The binder covers a mixed surface on ribosomal protein S16 from Mucoromycota. Strands and loops supply a nonpolar patch, bordered by lysines, arginines and the start of a helix. The binder is a helical miniprotein of 94 residues.

Target sequence: MISIKLARHGLKNTPFFHIVVLQSRSRPTRKPIEQLGTYNPIPDREGTKAVSLNFERAKYWISVGAKPSDSVARILAKADIIPPRPRPGMPNPAPSTPVRIQPAHATPAPDAPSA

Starting binder: SMFEILEEFRPEIEEILREAGIDIDEFFNMMRQAVGNPGLSPAQIRDDGYDIFEAMFDAGHDDDANGDLYERGMRQLMRVMQEFAARLARYLAQ

The predicted pose of the binder on its target:
């Protein structure tokens, strides 16, 4: 099964997540099939959360049945790739910190799977 | 200060994080950065806490992680964070 998950990167005081496509089996040293973007859940000085996302690659993986984690699903919903998904036990819509989604390049990274 | 209010809720939040397998110090480093942002409302800070918990749980667990564990931790966090946001709102309203 293919999943789309967050992977913890960055420094201790500057946490930072990559949005990655993974096979649903490895734990200690995950080798991503592809990196779709980045996510910082901490708002910047302007009060917005920064997201970098390759929309076309994200749409592709969703279309072939990759399963997004709850975190990724909410990011993809903000990008209008999938419908919005409520959190458990949170029925009322609350104003959320704005998310700024910047398009990433459509071309895979040089170490993307070519073999 | 709003940081002192966050510290008032720390013991309950720590128990939730420990049970969910989430790094307590990292969660609070991120929460302090959100609380310290003057452009955020209490409701936004509350929701940022949910996003941080969700992201850390996602990154810290395999795909087949116990969904019941996540759901329980998030429900408990929601109750505590709703109280926290209400305290922040009262503090800011005066």
């Amino acid at each position: 099964m293919i999943s789309i998950k967050l992977a913890r990167h960055g420094l201790k005081n500057t946490p930072f997540f990559h949005i990655v496509v993974l096979q649903s089996r490895s734990r200690p040293t995950r080798k991503p099939i592809e990196q779709l973007g980045t996510y910082n859940p901490i708002p910047d000085r302007e009060g917005t959360k920064a997201v970098s996302l390759n929309f076309e690659r994200a749409k592709y993986w969703i279309s072939v049945g990759a399963k997004p984690s709850d975190s990724v699903a909410r990011i993809l919903a903000k990008a209008d790739i999938i419908p919005p998904r409520p959190r458990p036990g949170m029925p009322n819509p609350a104003p959320s910190t704005p998310v700024r989604i910047q398009p990433a390049h459509a071309t895979p990274a040089p170490d993307a799977p070519s073999a | 200060s709003m940081f002192e209010i966050l510290e008032e809720f720390r013991p309950e939040i720590e128990e939730i994080l420990r049970e969910a397998g989430i790094d307590i110090d990292e969660f609070f480093n991120m929460m302090r950065q959100a609380v310290g942002n003057p452009g955020l409302s209490p409701a936004q800070i509350r929701d940022d806490g949910y996003d941080i918990f969700e992201a850390m749980f996602d990154a810290g667990h395999d795909d087949d992680a116990n969904g019941d564990l996540y759901e329980r931790g998030m429900r408990q966090l929601m109750r505590v964070m709703q109280e926290f946001a209400a305290r922040l709102a009262r503090y800011l309203a005066q």

Every structure and outcome here comes from computational prediction, with no binding measured. Each mutant is built on and compared with the reference, the best design so far, which is initially the starting binder. Mutations always refer to binder residues.

## Mutant 1: two glycines

Gly39, in a loop, and Gly67, in helix 4, have no steady contact with the target. Does Gly39→Ala + Gly67→Arg retain less affinity than the reference?

Prediction: No, it holds more, and becomes the reference. Arg67 forms a salt bridge with target Asp70, while Ala39 grazes the target loop from Arg45 to Gly47. The charge pair is a plausible contributor, but neither mutation is tested alone.

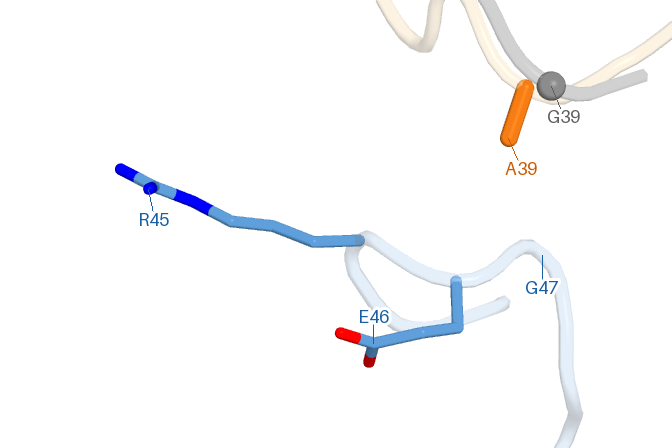
Gly39→Ala beside target Arg45, Glu46 and Gly47, with the old residue gray, the new one orange and target residues blue. The close-ups each come from a single predicted structure, whose polar contacts are dashed; the discussion ignores those that don't recur across predictions.

## Mutant 2: an amide in helix 2

Binder Gln33 lies against target Ile42 and hydrogen-bonds to the backbone of target Asn13. Would one anticipate Gln33→Val to bind less well than the reference?

Prediction: No, comparable binding is anticipated, and the reference stays. Valine keeps the Ile42 contact without the hydrogen bond, suggesting that this bond adds little.

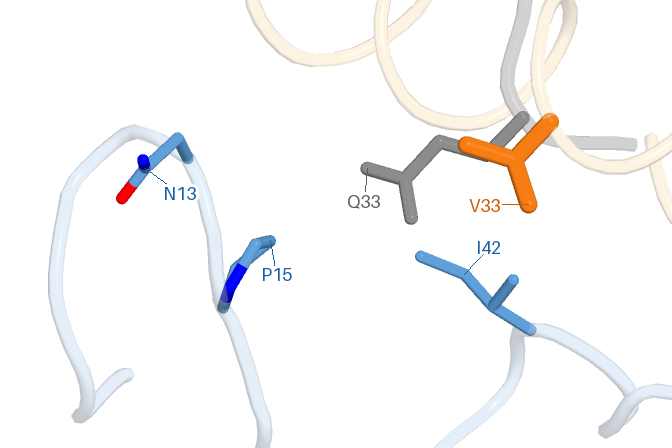
Gln33→Val near target Asn13, Pro15 and Ile42.

## Mutant 3: a glutamate in helix 3

Binder Glu54 rests on target Asp70 and Ser71 and forms salt bridges with target Arg74 and Arg87. Is Glu54→Leu predicted to strengthen or weaken binding?

Prediction: It weakens binding, so Glu54 stays. Leucine still touches Asp70 and Ser71 but cannot pair with the arginines. Those attractions apparently outweigh any repulsion between glutamate and Asp70.

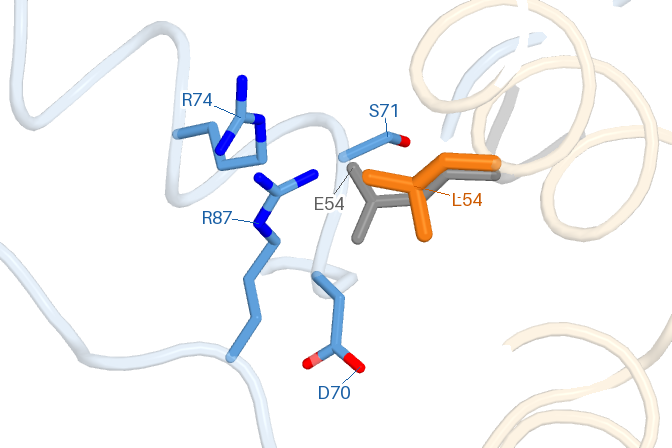
Glu54→Leu among target Asp70, Ser71, Arg74 and Arg87.

## Mutant 4: neighbors in helix 3

Beside Glu54 and its salt bridges, binder Ala55 sits against target Phe17. Does Glu54→Trp + Ala55→Leu retain less affinity than the reference?

Prediction: Yes, far less, and the pair is dropped. Trp54 touches target Asp70, Ser71, Arg74 and Asn92, and Leu55 reaches target Leu6 and Tyr39 as well as Phe17. However, position 54 loses its salt bridges, and binder Tyr50 and Asp51 let go of target Arg87. Lost charge pairing and added bulk may both contribute.

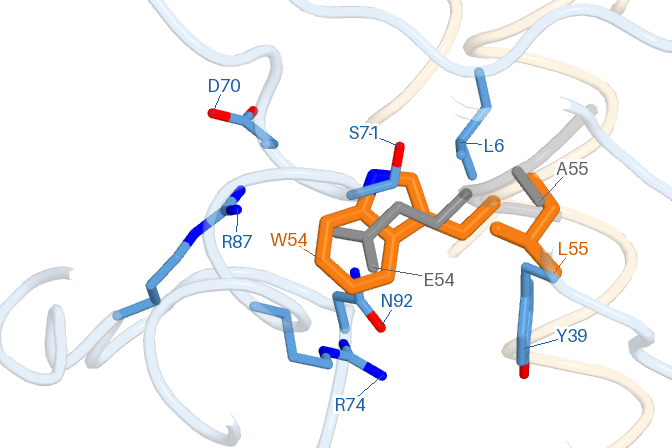
Glu54→Trp + Ala55→Leu with target Leu6, Tyr39, Asp70, Arg74 and Arg87.

## Mutant 5: an arginine in helix 4

Binder Arg67 pairs with target Asp70. Would one anticipate Arg67→His to bind less well than the reference?

Prediction: No, similar binding is expected, and Arg67 remains. Histidine, shorter and mostly neutral, only brushes Asp70. The salt bridge thus seems dispensable, a caution against crediting it for the gain in mutant 1.

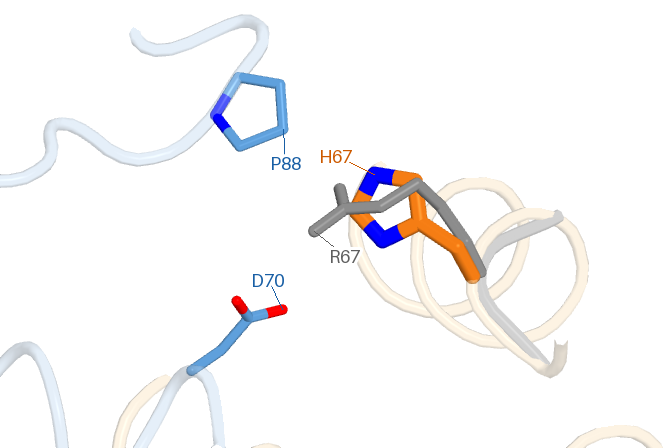
Arg67→His near target Asp70 and Pro88.

## Mutant 6: positions 54 and 55

Binder Glu54 bridges target Arg74 and Arg87, while Ala55 meets target Phe17. Is Glu54→Asn + Ala55→Leu predicted to strengthen or weaken binding?

Prediction: It weakens binding, and neither mutation is kept. Asn54 hydrogen-bonds to target Asp70 but makes no salt bridge. Leu55 touches target Leu6, Phe17, Tyr39 and Pro41, while binder Asp58 loses its polar bonds to target Lys5 and Leu6. Leucine may displace the helix, though its effect cannot be separated from the lost charge.

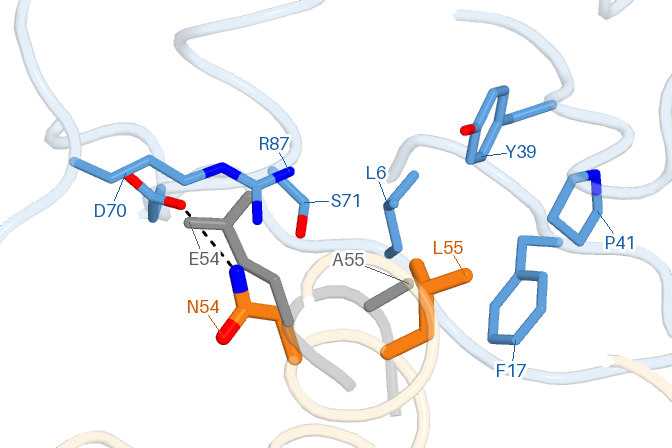
Glu54→Asn + Ala55→Leu with target Leu6, Phe17, Tyr39, Pro41 and Asp70.

## Mutant 7: a loop and helix 4

Binder Ala39 skims target Arg45 to Gly47, and binder Asp63 hydrogen-bonds to target Ser3. Does Ala39→Lys + Asp63→Tyr retain less affinity than the reference?

Prediction: No, it retains about the same, leaving the reference unchanged. Lys39 lies against target Glu46, and Tyr63 touches and hydrogen-bonds to target Asp70. Losses elsewhere, including the contact of binder Tyr70 with target Pro88, may offset these additions.

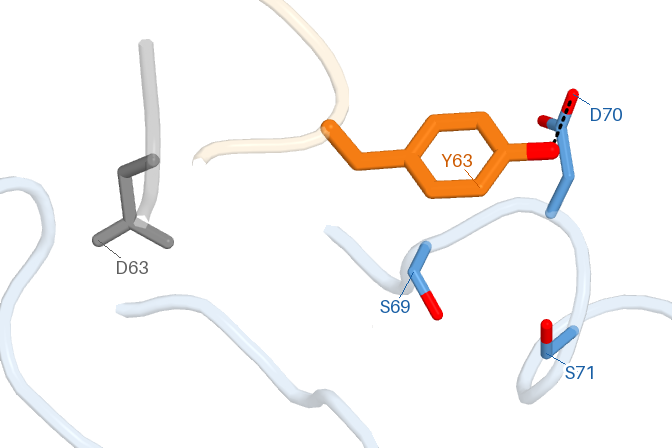
Asp63→Tyr near target Ser69, Asp70 and Ser71, with the old binder overlaid on the new pose.

## Mutant 8: an aspartate in helix 3

Binder Asp58 forms a salt bridge with target Lys5 and hydrogen-bonds to target Ser69, Ser71 and the backbone of Leu6. Would one anticipate Asp58→His to bind less well than the reference?

Prediction: Yes, much weaker binding is anticipated, so Asp58 stays. Histidine merely rests against target Ser69 and Asp70, and the backbone bonds from binder positions 58 and 61 to Lys5 also vanish. A bulky ring probably cannot replace a compact carboxylate that accepts hydrogen bonds from several directions.

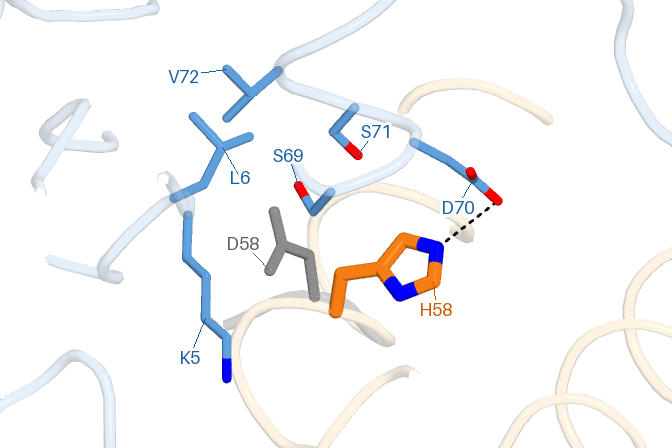
Asp58→His among target Lys5, Leu6, Ser69, Asp70 and Ser71.

## Mutant 9: a charge reversal

Binder Glu71, in helix 4, leans on target Pro88. Is Glu71→Arg predicted to strengthen or weaken binding?

Prediction: Neither; binding stays about the same, and Glu71 is retained. Arginine makes only glancing contact with Pro88. Neither side chain forms a salt bridge with the target, which may explain why either charge is tolerated.

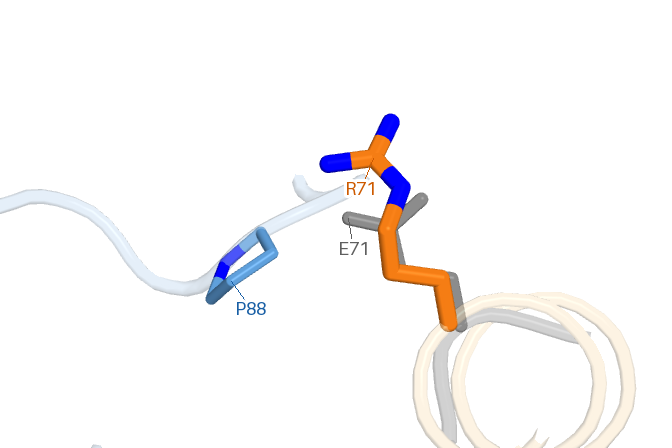
Glu71→Arg beside target Pro88.

## Mutant 10: the start of helix 4

Binder Asp63 hydrogen-bonds to target Ser3. Does Asp63→Met retain less affinity than the reference?

Prediction: No, it holds more, and Met63 is carried forward. Methionine settles against target Asp70, and binder Glu54 gains a backbone hydrogen bond to target Ser71, although binder Asp58 loses its salt bridge. Removing a negative charge near Asp70 may help. Tyrosine does that too in mutant 7 without a net gain, so shape, or the accompanying Lys39, may also matter.

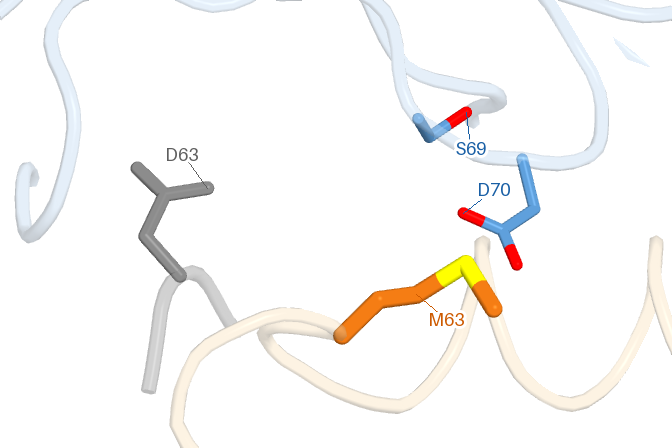
Asp63→Met near target Ser69 and Asp70, with the old binder overlaid on the new pose.

## Mutant 11: an amide in helix 3

Binder Gln44 touches Thr97 in a target loop. Would one anticipate Gln44→Tyr to bind less well than the reference?

Prediction: Yes, far weaker binding is anticipated, and the mutation is dropped. This mutant cannot be placed reliably on the target, so contacts offer no explanation.

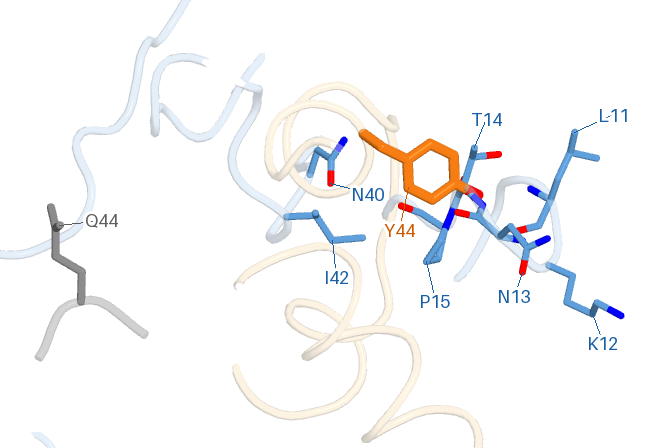
Gln44→Tyr overlaid on the earlier design's pose, with target Leu11 to Pro15, Asn40 and Ile42 drawn.

## Mutant 12: an acid and a ring

In helix 3, Asp48 pairs with target Lys49 and hydrogen-bonds to target Thr97, while Tyr50 lies against target Arg87. Is Asp48→Thr + Tyr50→Ile predicted to strengthen or weaken binding?

Prediction: Neither; binding is about level, and the reference stands. Thr48 trades those interactions for contact with target Pro43, and Ile50 has no steady partner. New contacts from binder Ile52 to target Pro41 and Ile42, and from binder Asn37 to the Pro43 backbone, may compensate.

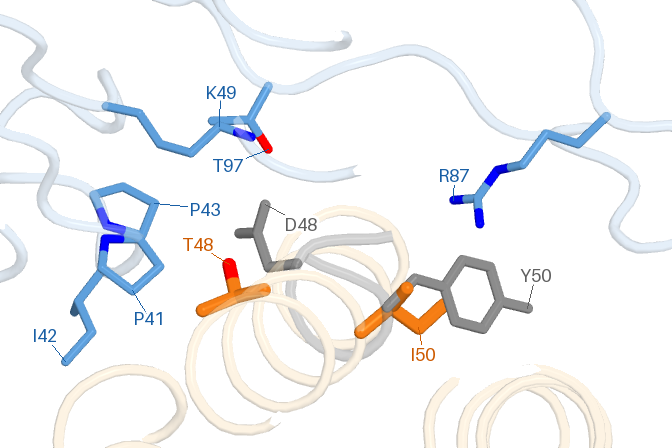
Asp48→Thr + Tyr50→Ile with target Pro41 to Pro43, Lys49, Arg87 and Thr97.

## Mutant 13: helices 2 and 4

Neither Ala34 in helix 2 nor Glu83 in helix 4 consistently touches the target. Does Ala34→Leu + Glu83→Arg retain less affinity than the reference?

Prediction: No, it holds more, and both mutations enter the reference. Leu34 reaches target Pro43, whose nonpolar ring suits leucine, while Arg83 stays off the interface. Binder Asn37 gains a hydrogen bond to the Pro43 backbone, and binder Ile52 meets target Pro41. A closer fit around this loop is a likely reason, though the mutations are not tested separately.

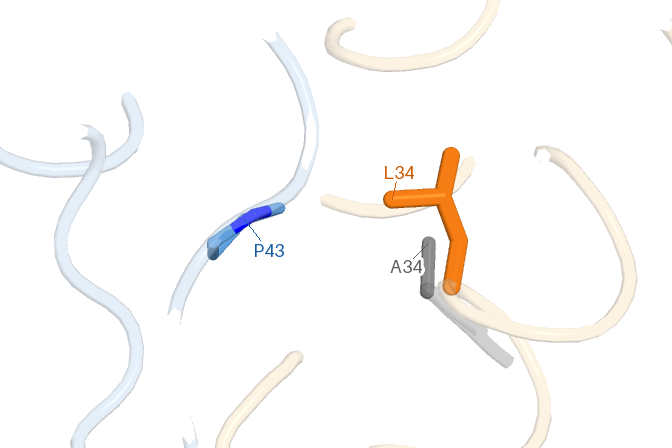
Ala34→Leu beside target Pro43.

## Mutant 14: early in helix 3

Binder Gln44 lightly touches target Pro95 to Pro98, and binder Arg46 grazes target Ala94. Would one anticipate Gln44→Tyr + Arg46→Val to bind less well than the reference?

Prediction: No, comparable binding is anticipated, and neither is adopted. Tyr44 lies along target Pro95, Ser96 and Thr97, while Val46 makes no lasting contact. Tyrosine can apparently fit here, and the contrast with mutant 11 could reflect Val46, the changed reference or that mutant's uncertain placement.

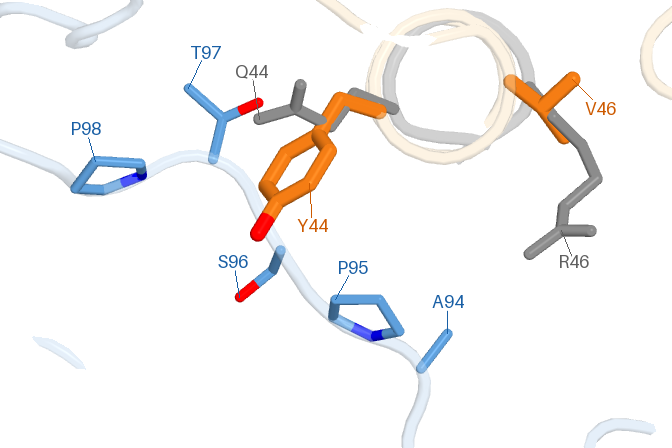
Gln44→Tyr + Arg46→Val along target Ala94 to Pro98.

## Mutant 15: two polar residues

The binder's loop residue Asn37 hydrogen-bonds to the backbone of target Pro43 and Asp44, and its Arg67 pairs with target Asp70. Is Asn37→Asp + Arg67→Lys predicted to strengthen or weaken binding?

Prediction: It weakens binding, so the reference stays. Asp37 loses the backbone bonds, plausibly because its side chain cannot donate hydrogen bonds. Lys67 leaves Asp70 and sits near the like-charged target Arg87, which loses its salt bridge to binder Asp51. Since His67 is tolerated in mutant 5, the lost hydrogen bonds or new repulsion seem likelier causes than the missing Asp70 pair.

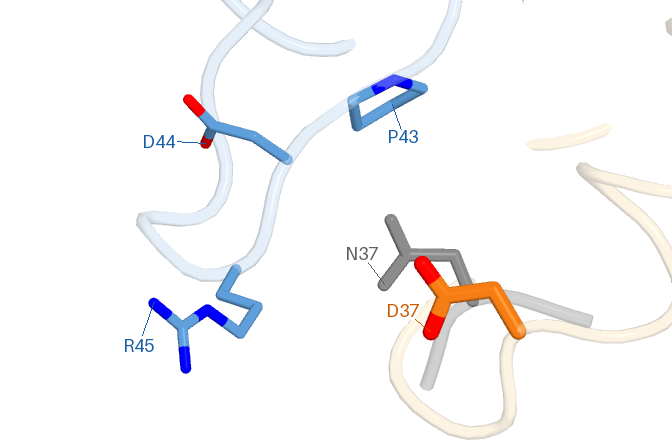
Asn37→Asp near target Pro43, Asp44 and Arg45.

## Mutant 16: positions 48 and 50

Binder Asp48 still engages target Lys49 and Thr97, and binder Tyr50 now touches target Arg87 and Met90. Does Asp48→Thr + Tyr50→Ile retain less affinity than the current reference?

Prediction: Yes, it retains less and is set aside. Thr48 touches target Pro43 and Lys49 and keeps the Thr97 hydrogen bond, but not the salt bridge. Ile50 holds only Arg87, and binder Leu34 loses Pro43. The pair may cost more than in mutant 12 because this reference already has most of the contacts that seem to compensate there.

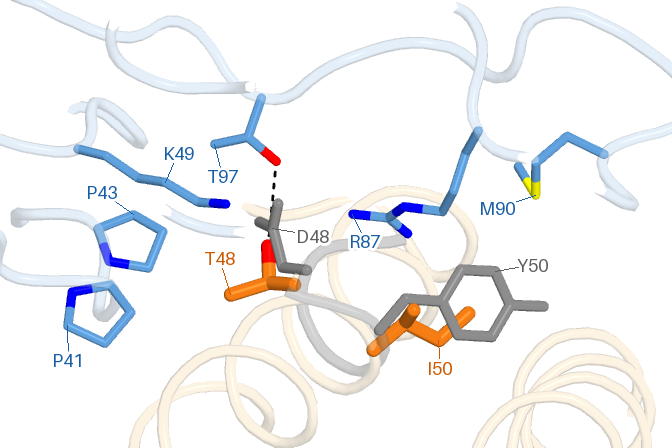
Asp48→Thr + Tyr50→Ile with target Pro43, Lys49, Arg87, Met90 and Thr97.

## What this target favors

The best design is mutant 13, which carries Ala34→Leu + Gly39→Ala + Asp63→Met + Gly67→Arg + Glu83→Arg. It is predicted to bind far better than the start, with a confidently modelled interface.

Final binder: SMFEILEEFRPEIEEILREAGIDIDEFFNMMRQLVGNPALSPAQIRDDGYDIFEAMFDAGHDMDANRDLYERGMRQLMRVMQRFAARLARYLAQ

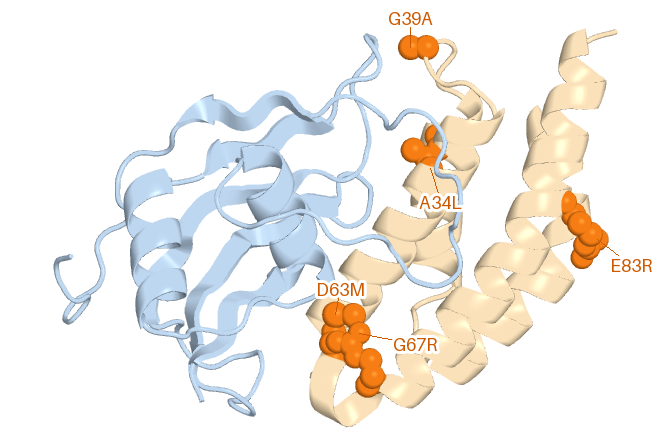
The final complex, with the target pale blue, the binder pale orange and side chains that differ from the start as orange spheres.

The predictions favor two acidic anchors on binder helix 3: glutamate at 54, facing target Arg74 and Arg87, and aspartate at 58, hydrogen-bonding around target Lys5, Leu6 and Ser69. Between them, small Ala55 covers target Phe17. Binder Asp48 and Tyr50 are best kept together in the final design, facing target Lys49 and Arg87 respectively.

Around target Pro43, the favored binder offers nonpolar Leu34 and the hydrogen-bond donor Asn37, although the evidence for each comes from paired mutations. Near target Asp70, methionine at binder position 63 is preferred to aspartate. Binder positions 33, 67 and 71 tolerate the single substitutions tried.

The predictions argue against trading either anchor for a neutral side chain, even when the mutant touches more of the target. More tentatively, they disfavor bulk at position 55 and a lysine close to target Arg87. They also warn against assuming that mutations tolerated in one reference will be tolerated in the next.